Designing a nanobody against a Paenibacillus acyl carrier-related protein

The target is an acyl carrier-related protein from a peptide maturation system of Paenibacillus, possibly just one domain of it. Its binding site is largely helical, with nonpolar side chains bordered by charged and polar ones. All structures and binding effects here are computed rather than measured.

Target sequence: MDLDQVREEINEIVFDVMGMDKNKLKDENYFYEDLLGEAMQFSPRDLLVLFVHIEERLQIQIPEADILNGCFNSLDRIHSTVCRIIQEKRIKELV

Starting nanobody (VHH) sequence: QVQLQESGGGLVQAGGSLRLSCAASGSTSGIMPMGWYRQAPGKQRELLASIDDGLNAIYADSVKDRFTISRDNAKNTVYLQINSLKPEDTAVYYCNSLVIVGPTSFLRYWGQGTQVTVSS

The predicted pose of the binder on its target:
């Protein structure tokens, strides 16, 4: 999966789960915002739902260490973590 | 600190059914989604179904016609009904739960797994 496709796929998941406007999800000003903050207004429950759908749709498992290290603080952090996991999985499959 | 105990696995002939159970104990307040995964020999663990405390379920496409997840919140127990079993369903089936431990932090707990073996 191309890195540009990762961001688009995560945005589709967020739209499907939360109903958040896709134009807002593409906006760089919201990409770095705290998901629990006033601009995004996710709840901790929303993050759990998002987490389950990300793992299901992308067929990945996000390590506990990444979650505890703030993977779900912002869309930027989710994107960076997912990209790393996908790249590591692709490298492992080429060996 | 959540402990998960699976039960209900075993040997079954193709076309048969099993009902898997997973009971959560310990610090069970704040358990939100519970779910089922499986891992066949030589394959990666895959999500089958997840159900939240409001009883909203999601399913992997590969099993949604044959598997049903359900949950008893009073017992902190999740169930997986697995019907029309095929030899390809042979795997260790794992229970999973997610618990919120901070505003953006949650932990994932796994059971020890229960073996399901489907003979042709």
């Amino acid at each position: 999966m191309d890195l540009d496709q990762v961001r688009e796929e995560i945005n589709e998941i967020v739209f499907d789960v939360m109903g958040m406007d896709k134009n807002k999800l593409k906006d760089e000003n919201y990409f770095y915002e705290d998901l629990l903050g006033e601009a995004m207004q996710f709840s901790p429950r929303d993050l759990l739902v998002l987490f389950v759908h990300i793992e299901e749709r992308l067929q990945i498992q996000i390590p506990e260490a990444d979650i505890l290290n703030g993977c779900f603080n912002s869309l930027d952090r989710i994107h960076s973590t997912v990209c790393r996991i996908i790249q590591e999985k692709r490298i492992k499959e080429l060996v | 600190q959540v402990q998960l105990q699976e039960s209900g696995g075993g040997l079954v002939q193709a076309g048969g059914s099993l009902r898997l159970s997973c009971a959560a104990s310990g610090s069970t307040s704040g358990i939100m989604p519970m779910g089922w995964y499986r891992q066949a020999p030589g394959k990666q663990r895959e999500l089958l179904a997840s159900i939240d405390d409001g009883l909203n379920a999601i399913y992997a496409d590969s099993v949604k016609d044959r598997f049903t997840i359900s949950r008893d919140n009073a017992k902190n127990t999740v169930y997986l009904q697995i019907n029309s079993l095929k030899p390809e369903d042979t795997a260790v089936y794992y229970c999973n739960s997610l618990v919120i431990v901070g505003p953006t932090s949650f932990l994932r707990y796994w059971g020890q797994g229960t073996q399901v073996t489907v003979s042709s």

Numbering runs sequentially along each chain, without an antibody scheme. In the starting model, the binder's CDR3 loop lays Leu98, Ile100 and Phe106 across a hydrophobic patch that includes target Leu48, Phe51, Ile67 and Phe72. CDR1 and CDR2 meet the helix carrying target Leu48 and Val52. Salt bridges join binder Asp53 to target Arg45 and binder Arg108 to target Glu55. Each mutant is made from the best design so far and compared with it.

For the Pro103→Leu mutant, the predicted binding affinity holds steady. This CDR3 proline only grazes target Leu36, Pro44 and Leu47, and leucine does the same. The extra nonpolar surface apparently goes unused, and proline stays.

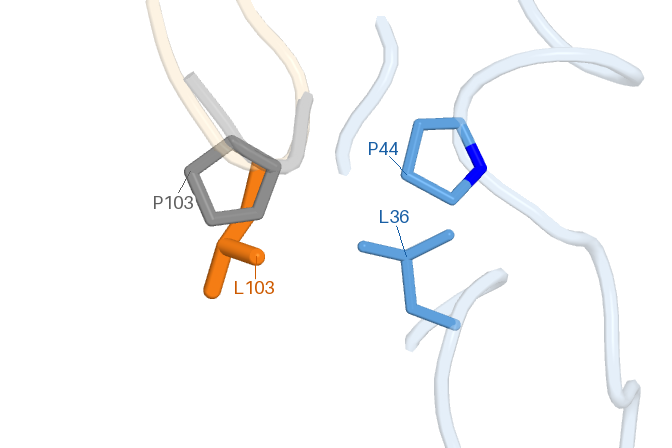
Pro103→Leu near target Leu36 and Pro44, with the old side chain in gray, the new one in orange and target residues in blue. Only one of the repeated predictions is pictured each time, with dashes for its possible hydrogen bonds; only those that persist from model to model count as bonds in the text.

Following Leu107→Asp in CDR3, the modelled complex shows impaired binding. Leucine rests against target Glu64 and Leu68, whereas the aspartate mutant cannot be placed reliably on the target. Its contacts are therefore unknown, but a carboxylate would plausibly repel Glu64 and make a poor partner for Leu68. Leucine is retained.

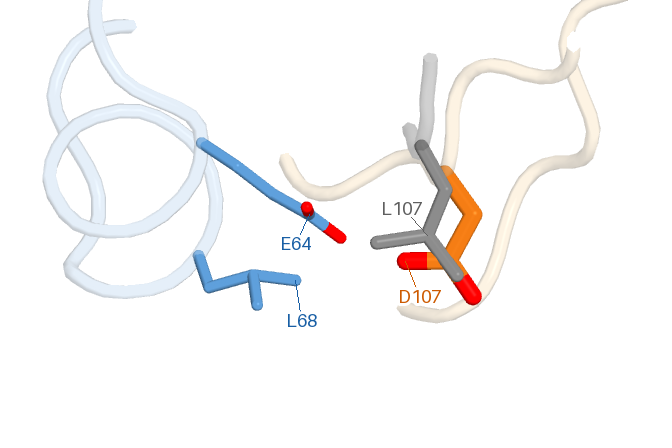
Leu107→Asp beside target Glu64 and Leu68.

Where Phe106→Leu is made, the binder's predicted affinity falls sharply. The CDR3 phenylalanine sits among target Leu48, Phe51, Ile67 and Phe72, and with leucine no dependable bound arrangement emerges. Since leucine is also hydrophobic, the likely lesson is that this patch needs the size or flat face of an aromatic ring. The change is dropped.

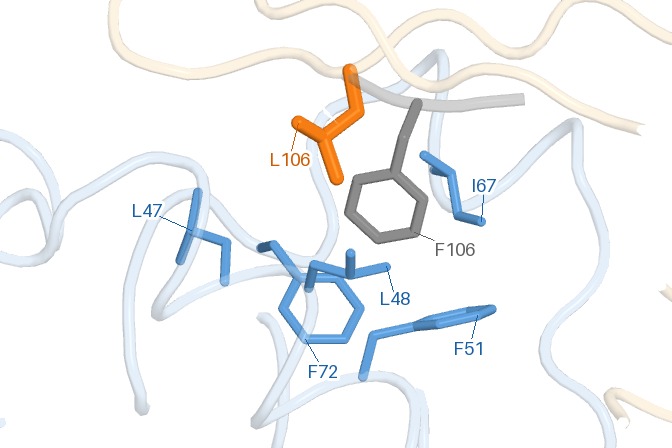
Phe106→Leu among target Leu47, Leu48, Phe51, Ile67 and Phe72.

With the starting design still the baseline, Thr104→Asn keeps computed affinity about level. Threonine, in CDR3, lies against target Leu36, Leu47 and Phe72 and hydrogen-bonds to Asn73. Asparagine's amide also bonds to Asn73, but its packing is limited to Leu36. The other packing seems to contribute little, and the change is not adopted.

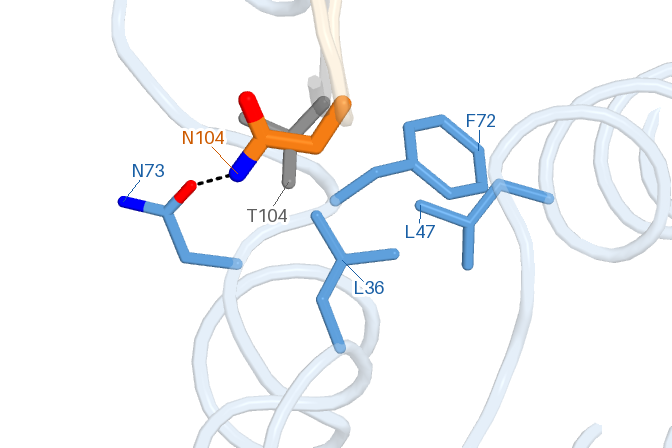
Thr104→Asn with target Leu36, Leu47, Phe72 and Asn73.

For the Thr104→Gly mutant, predicted affinity is about the same. Glycine has no side chain, so it gives up the hydrogen bond to target Asn73 and merely brushes Leu36, Leu47, Ile67 and Phe72. Even threonine's hydrogen bond thus appears to bring little net benefit, perhaps because water can satisfy the same groups. A visible contact need not be a valuable one. The starting design remains the best so far.

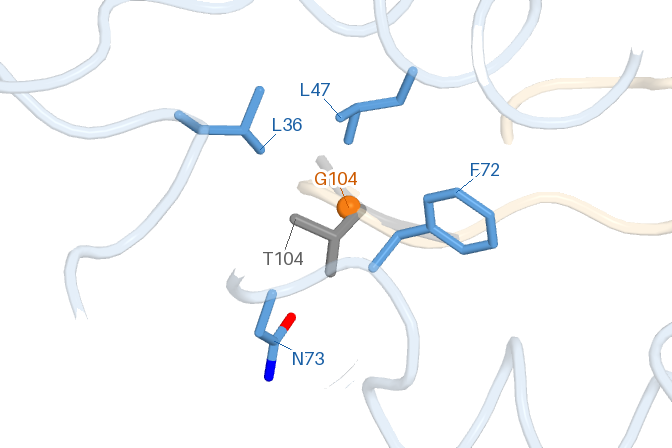
Thr104→Gly with target Leu36, Leu47, Phe72 and Asn73.

Following Leu98→Gly in CDR3, the complex shows weaker computed binding. Leucine presses on target Leu48 and Phe51, while glycine scarcely reaches Leu48. Packing is also lost between binder Pro33 and target Val52, binder Ile58 and target Glu56, and binder Ile100 and target Leu48. Leucine probably both covers hydrophobic surface and helps seat the surrounding loops, and it stays.

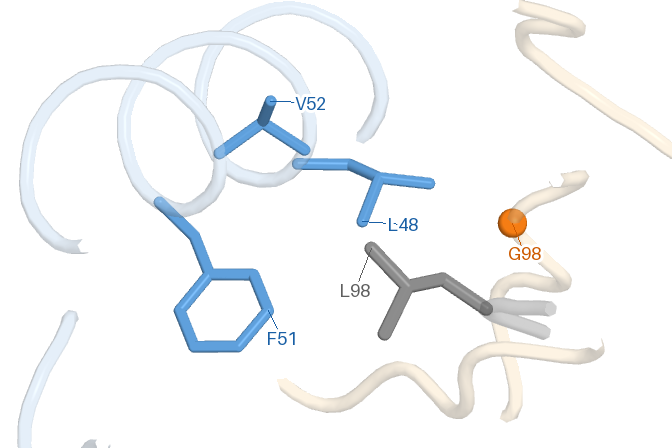
Leu98→Gly near target Leu48, Phe51 and Val52.

Where Phe106→Trp is made, predicted affinity climbs steeply. Tryptophan keeps phenylalanine's contacts with target Leu48, Phe51, Ile67 and Phe72 and extends to Leu47. The progression from leucine through phenylalanine to tryptophan suggests that a broader ring system fills this hydrophobic patch more completely. The mutant becomes the best design so far, and Trp106 is carried forward.

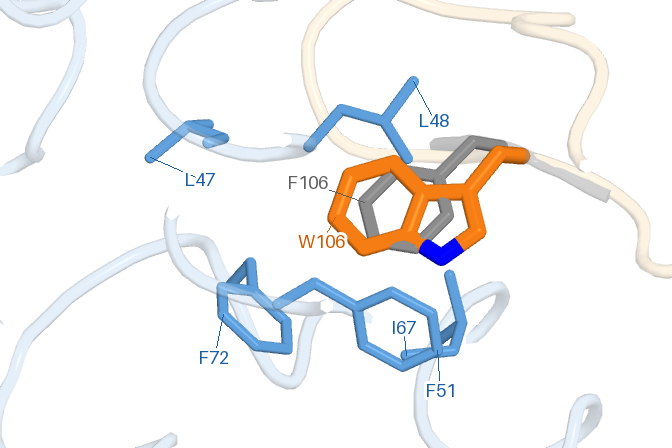
Phe106→Trp among target Leu47, Leu48, Phe51, Ile67 and Phe72.

With the Trp106 design as the baseline, Thr104→Tyr raises expected affinity for the target. In this background, threonine contacts target Leu36 and Leu47 and hydrogen-bonds to Asn73. Tyrosine instead lies against Asp34, Leu36 and Asn73 and forms a hydrogen bond to Asp34. Its long, rigid side chain seems to deliver a hydroxyl to an acceptor that the shorter residues do not reach. Tyr104 joins Trp106 in the best design so far.

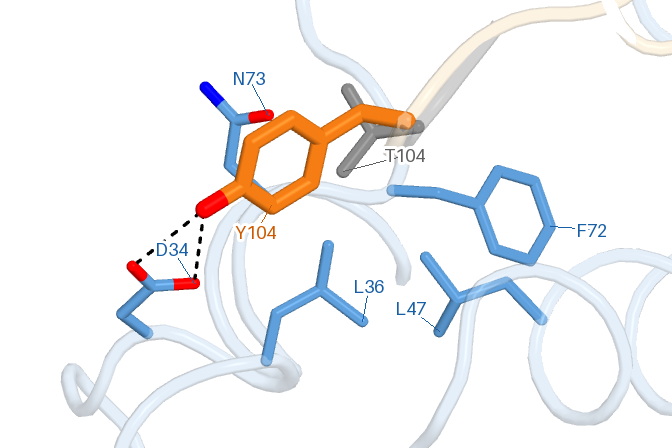
Thr104→Tyr with target Asp34, Leu36, Leu47, Phe72 and Asn73.

For the Pro103→Phe mutant, modelled affinity is little changed. Phenylalanine settles against target Leu36, where proline only skims Leu36, Pro44 and Leu47. Together with the leucine result, this suggests a peripheral position where added hydrophobic bulk earns little. Proline is kept.

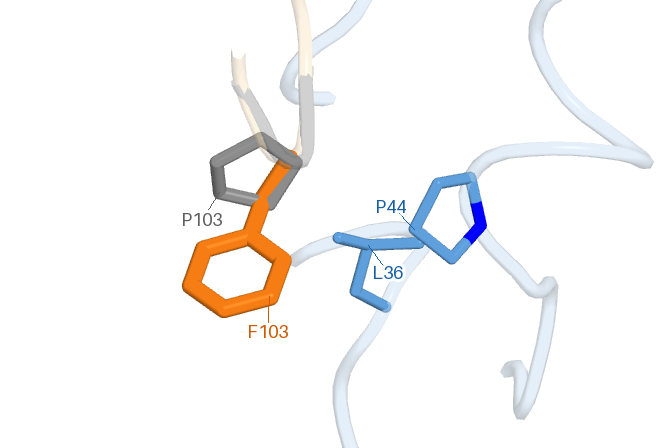
Pro103→Phe near target Leu36 and Pro44.

Following Tyr104→Phe, the complex shows greatly impaired predicted binding. The change removes only the hydroxyl. The ring still fits against target Leu36 and Asn73 and now meets Leu47 and Phe72, but both the hydrogen bond and the packing with Asp34 disappear. This points to the Asp34 interaction as the source of tyrosine's advantage. The contacts do not fully explain so large a drop, since small residues are tolerated here without that bond. Tyrosine stays.

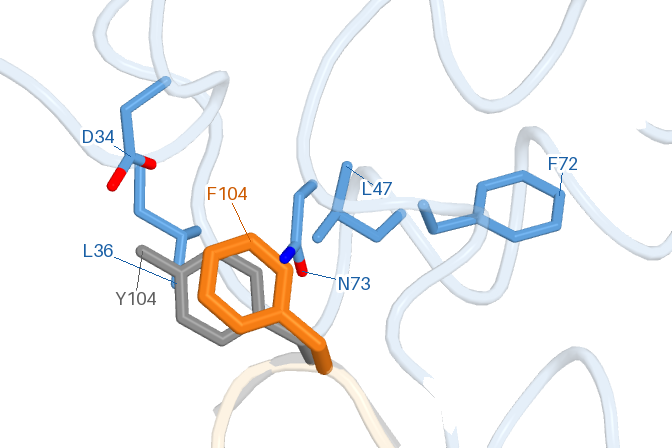
Tyr104→Phe with target Asp34, Leu36, Leu47, Phe72 and Asn73.

Where Tyr59→Met is made in CDR2, computed affinity is preserved. Both side chains have only glancing contact with target Glu56, so there is probably little at the interface to gain or lose. The change is not carried forward.

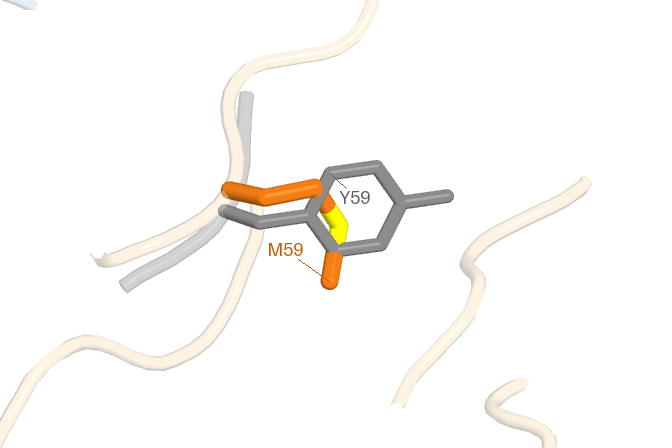
Tyr59→Met, with no target residue close enough to be drawn.

Relative to the best design so far, Ile100→Val leaves predicted affinity near baseline. The CDR3 isoleucine leans on target Leu48, which valine, one carbon smaller, hardly touches. The backbone hydrogen bond between binder framework Arg45 and target Gln61 is also lost, as is the packing of binder Ile58 on target Glu56. These losses seem to cost little, but there is no gain either, and isoleucine remains.

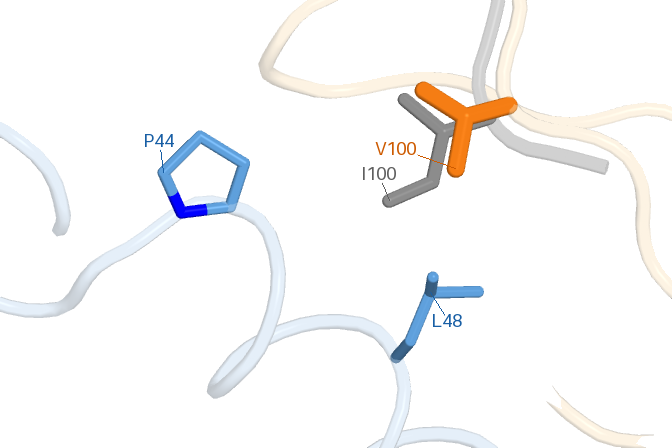
Ile100→Val near target Pro44 and Leu48.

For the Ser50→Leu mutant in CDR2, expected affinity holds steady. Serine barely reaches target Val52, whereas leucine makes a nonpolar contact with it. Meanwhile, binder Ile58 loses its packing on target Val52 and Glu56. One side chain may simply be displacing its neighbour, so that gain and loss cancel. Serine is retained.

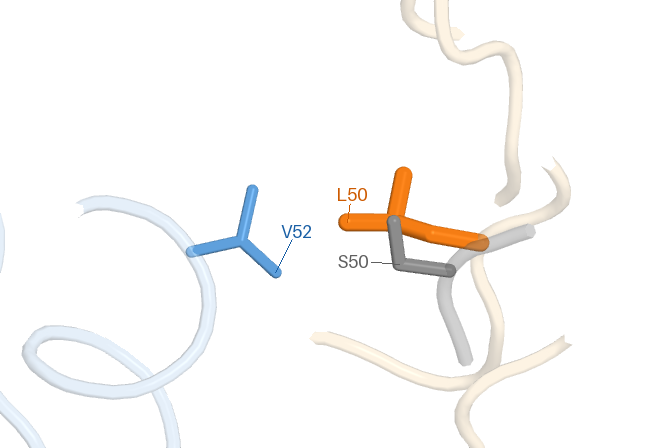
Ser50→Leu beside target Val52.

Following Pro33→Tyr in CDR1, the modelled complex shows improved binding. Proline contacts target Leu48 and Val52, and tyrosine keeps these while adding Val49. Binder Ile100 also gains packing against target Arg45. The larger ring plausibly covers more of the helix's nonpolar face, although its direct effect cannot be separated from the adjustment nearby. Tyr33 is carried forward with Tyr104 and Trp106.

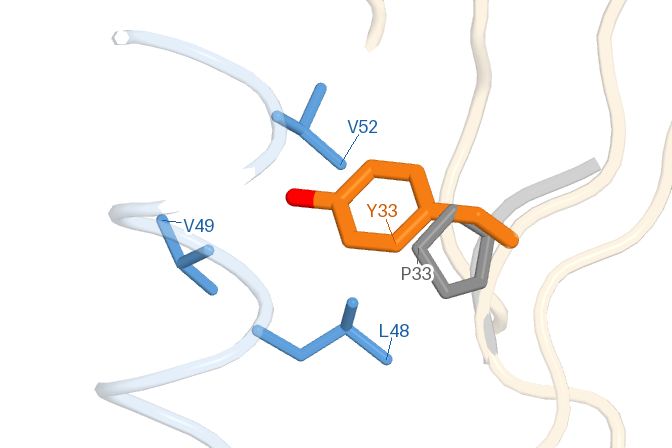
Pro33→Tyr with target Leu48, Val49 and Val52.

Where Ile100→Asp is made, predicted affinity drops a long way. Isoleucine lies against target Arg45 and Leu48, while aspartate finds no stable partner, despite the nearby positive charge. Binder Leu107 also loses contact with target Leu68. A new salt bridge from binder Asp52 to target Arg45 and new packing of binder Tyr104 on target Leu47 do not compensate. Because valine is tolerated here, the likely problem is the cost of stripping water from a charge beside a hydrophobic patch. The change is discarded.

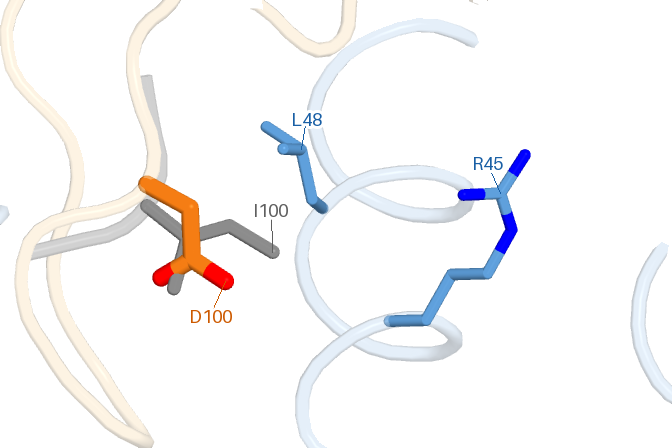
Ile100→Asp near target Arg45 and Leu48.

Against the best design so far, Leu107→Tyr keeps computed affinity about level. Tyrosine contacts target Glu64 and Leu68, just as leucine does. Set beside the aspartate result, this suggests that the position needs a sizeable uncharged side chain, with some freedom of shape. Leucine stays.

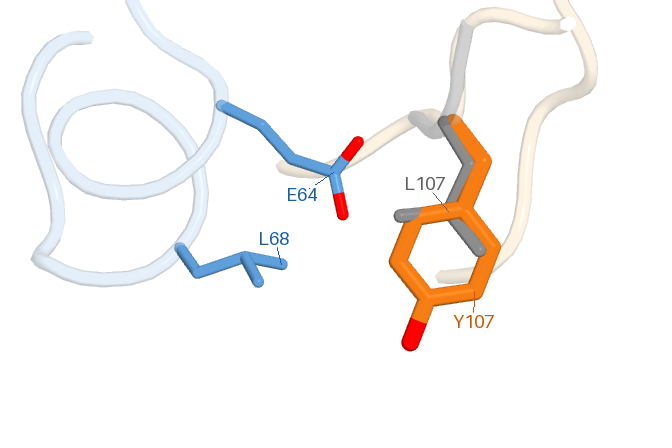
Leu107→Tyr beside target Glu64 and Leu68.

The best design overall combines Pro33→Tyr, Thr104→Tyr and Phe106→Trp. It is predicted to bind far better than the starting nanobody, and its interface is modelled with confidence.

Final sequence: QVQLQESGGGLVQAGGSLRLSCAASGSTSGIMYMGWYRQAPGKQRELLASIDDGLNAIYADSVKDRFTISRDNAKNTVYLQINSLKPEDTAVYYCNSLVIVGPYSWLRYWGQGTQVTVSS

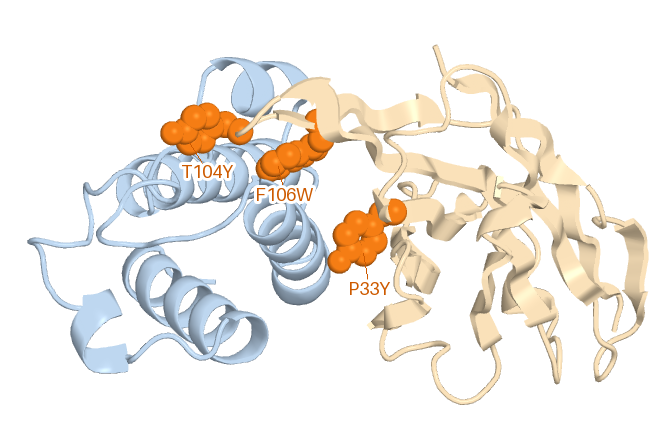
The whole final complex, with the target in pale blue, the binder in pale orange and the side chains that differ from the start as orange spheres.

Against this target, the predictions favor broad nonpolar coverage of the surface around target Leu48 and Phe51. Binder position 106 does best with a large aromatic side chain, tryptophan among those tried, supported by leucine at 98 and an aliphatic residue at 100. Tyrosine at binder position 33 extends the coverage to target Val49, and either leucine or tyrosine at 107 suits target Glu64 and Leu68. At the polar border, the favored residue at binder position 104 is tyrosine, hydrogen-bonded to target Asp34. The salt bridges from binder Asp53 and Arg108 to target Arg45 and Glu55 persist, although no mutant tests their worth.

The predictions argue against shrinking binder position 106, removing the side chain at 98, placing aspartate at 100 or 107, and taking the hydroxyl from Tyr104. The changes tried at binder positions 50, 59 and 103, which begin with only marginal target contact, make little difference to predicted binding.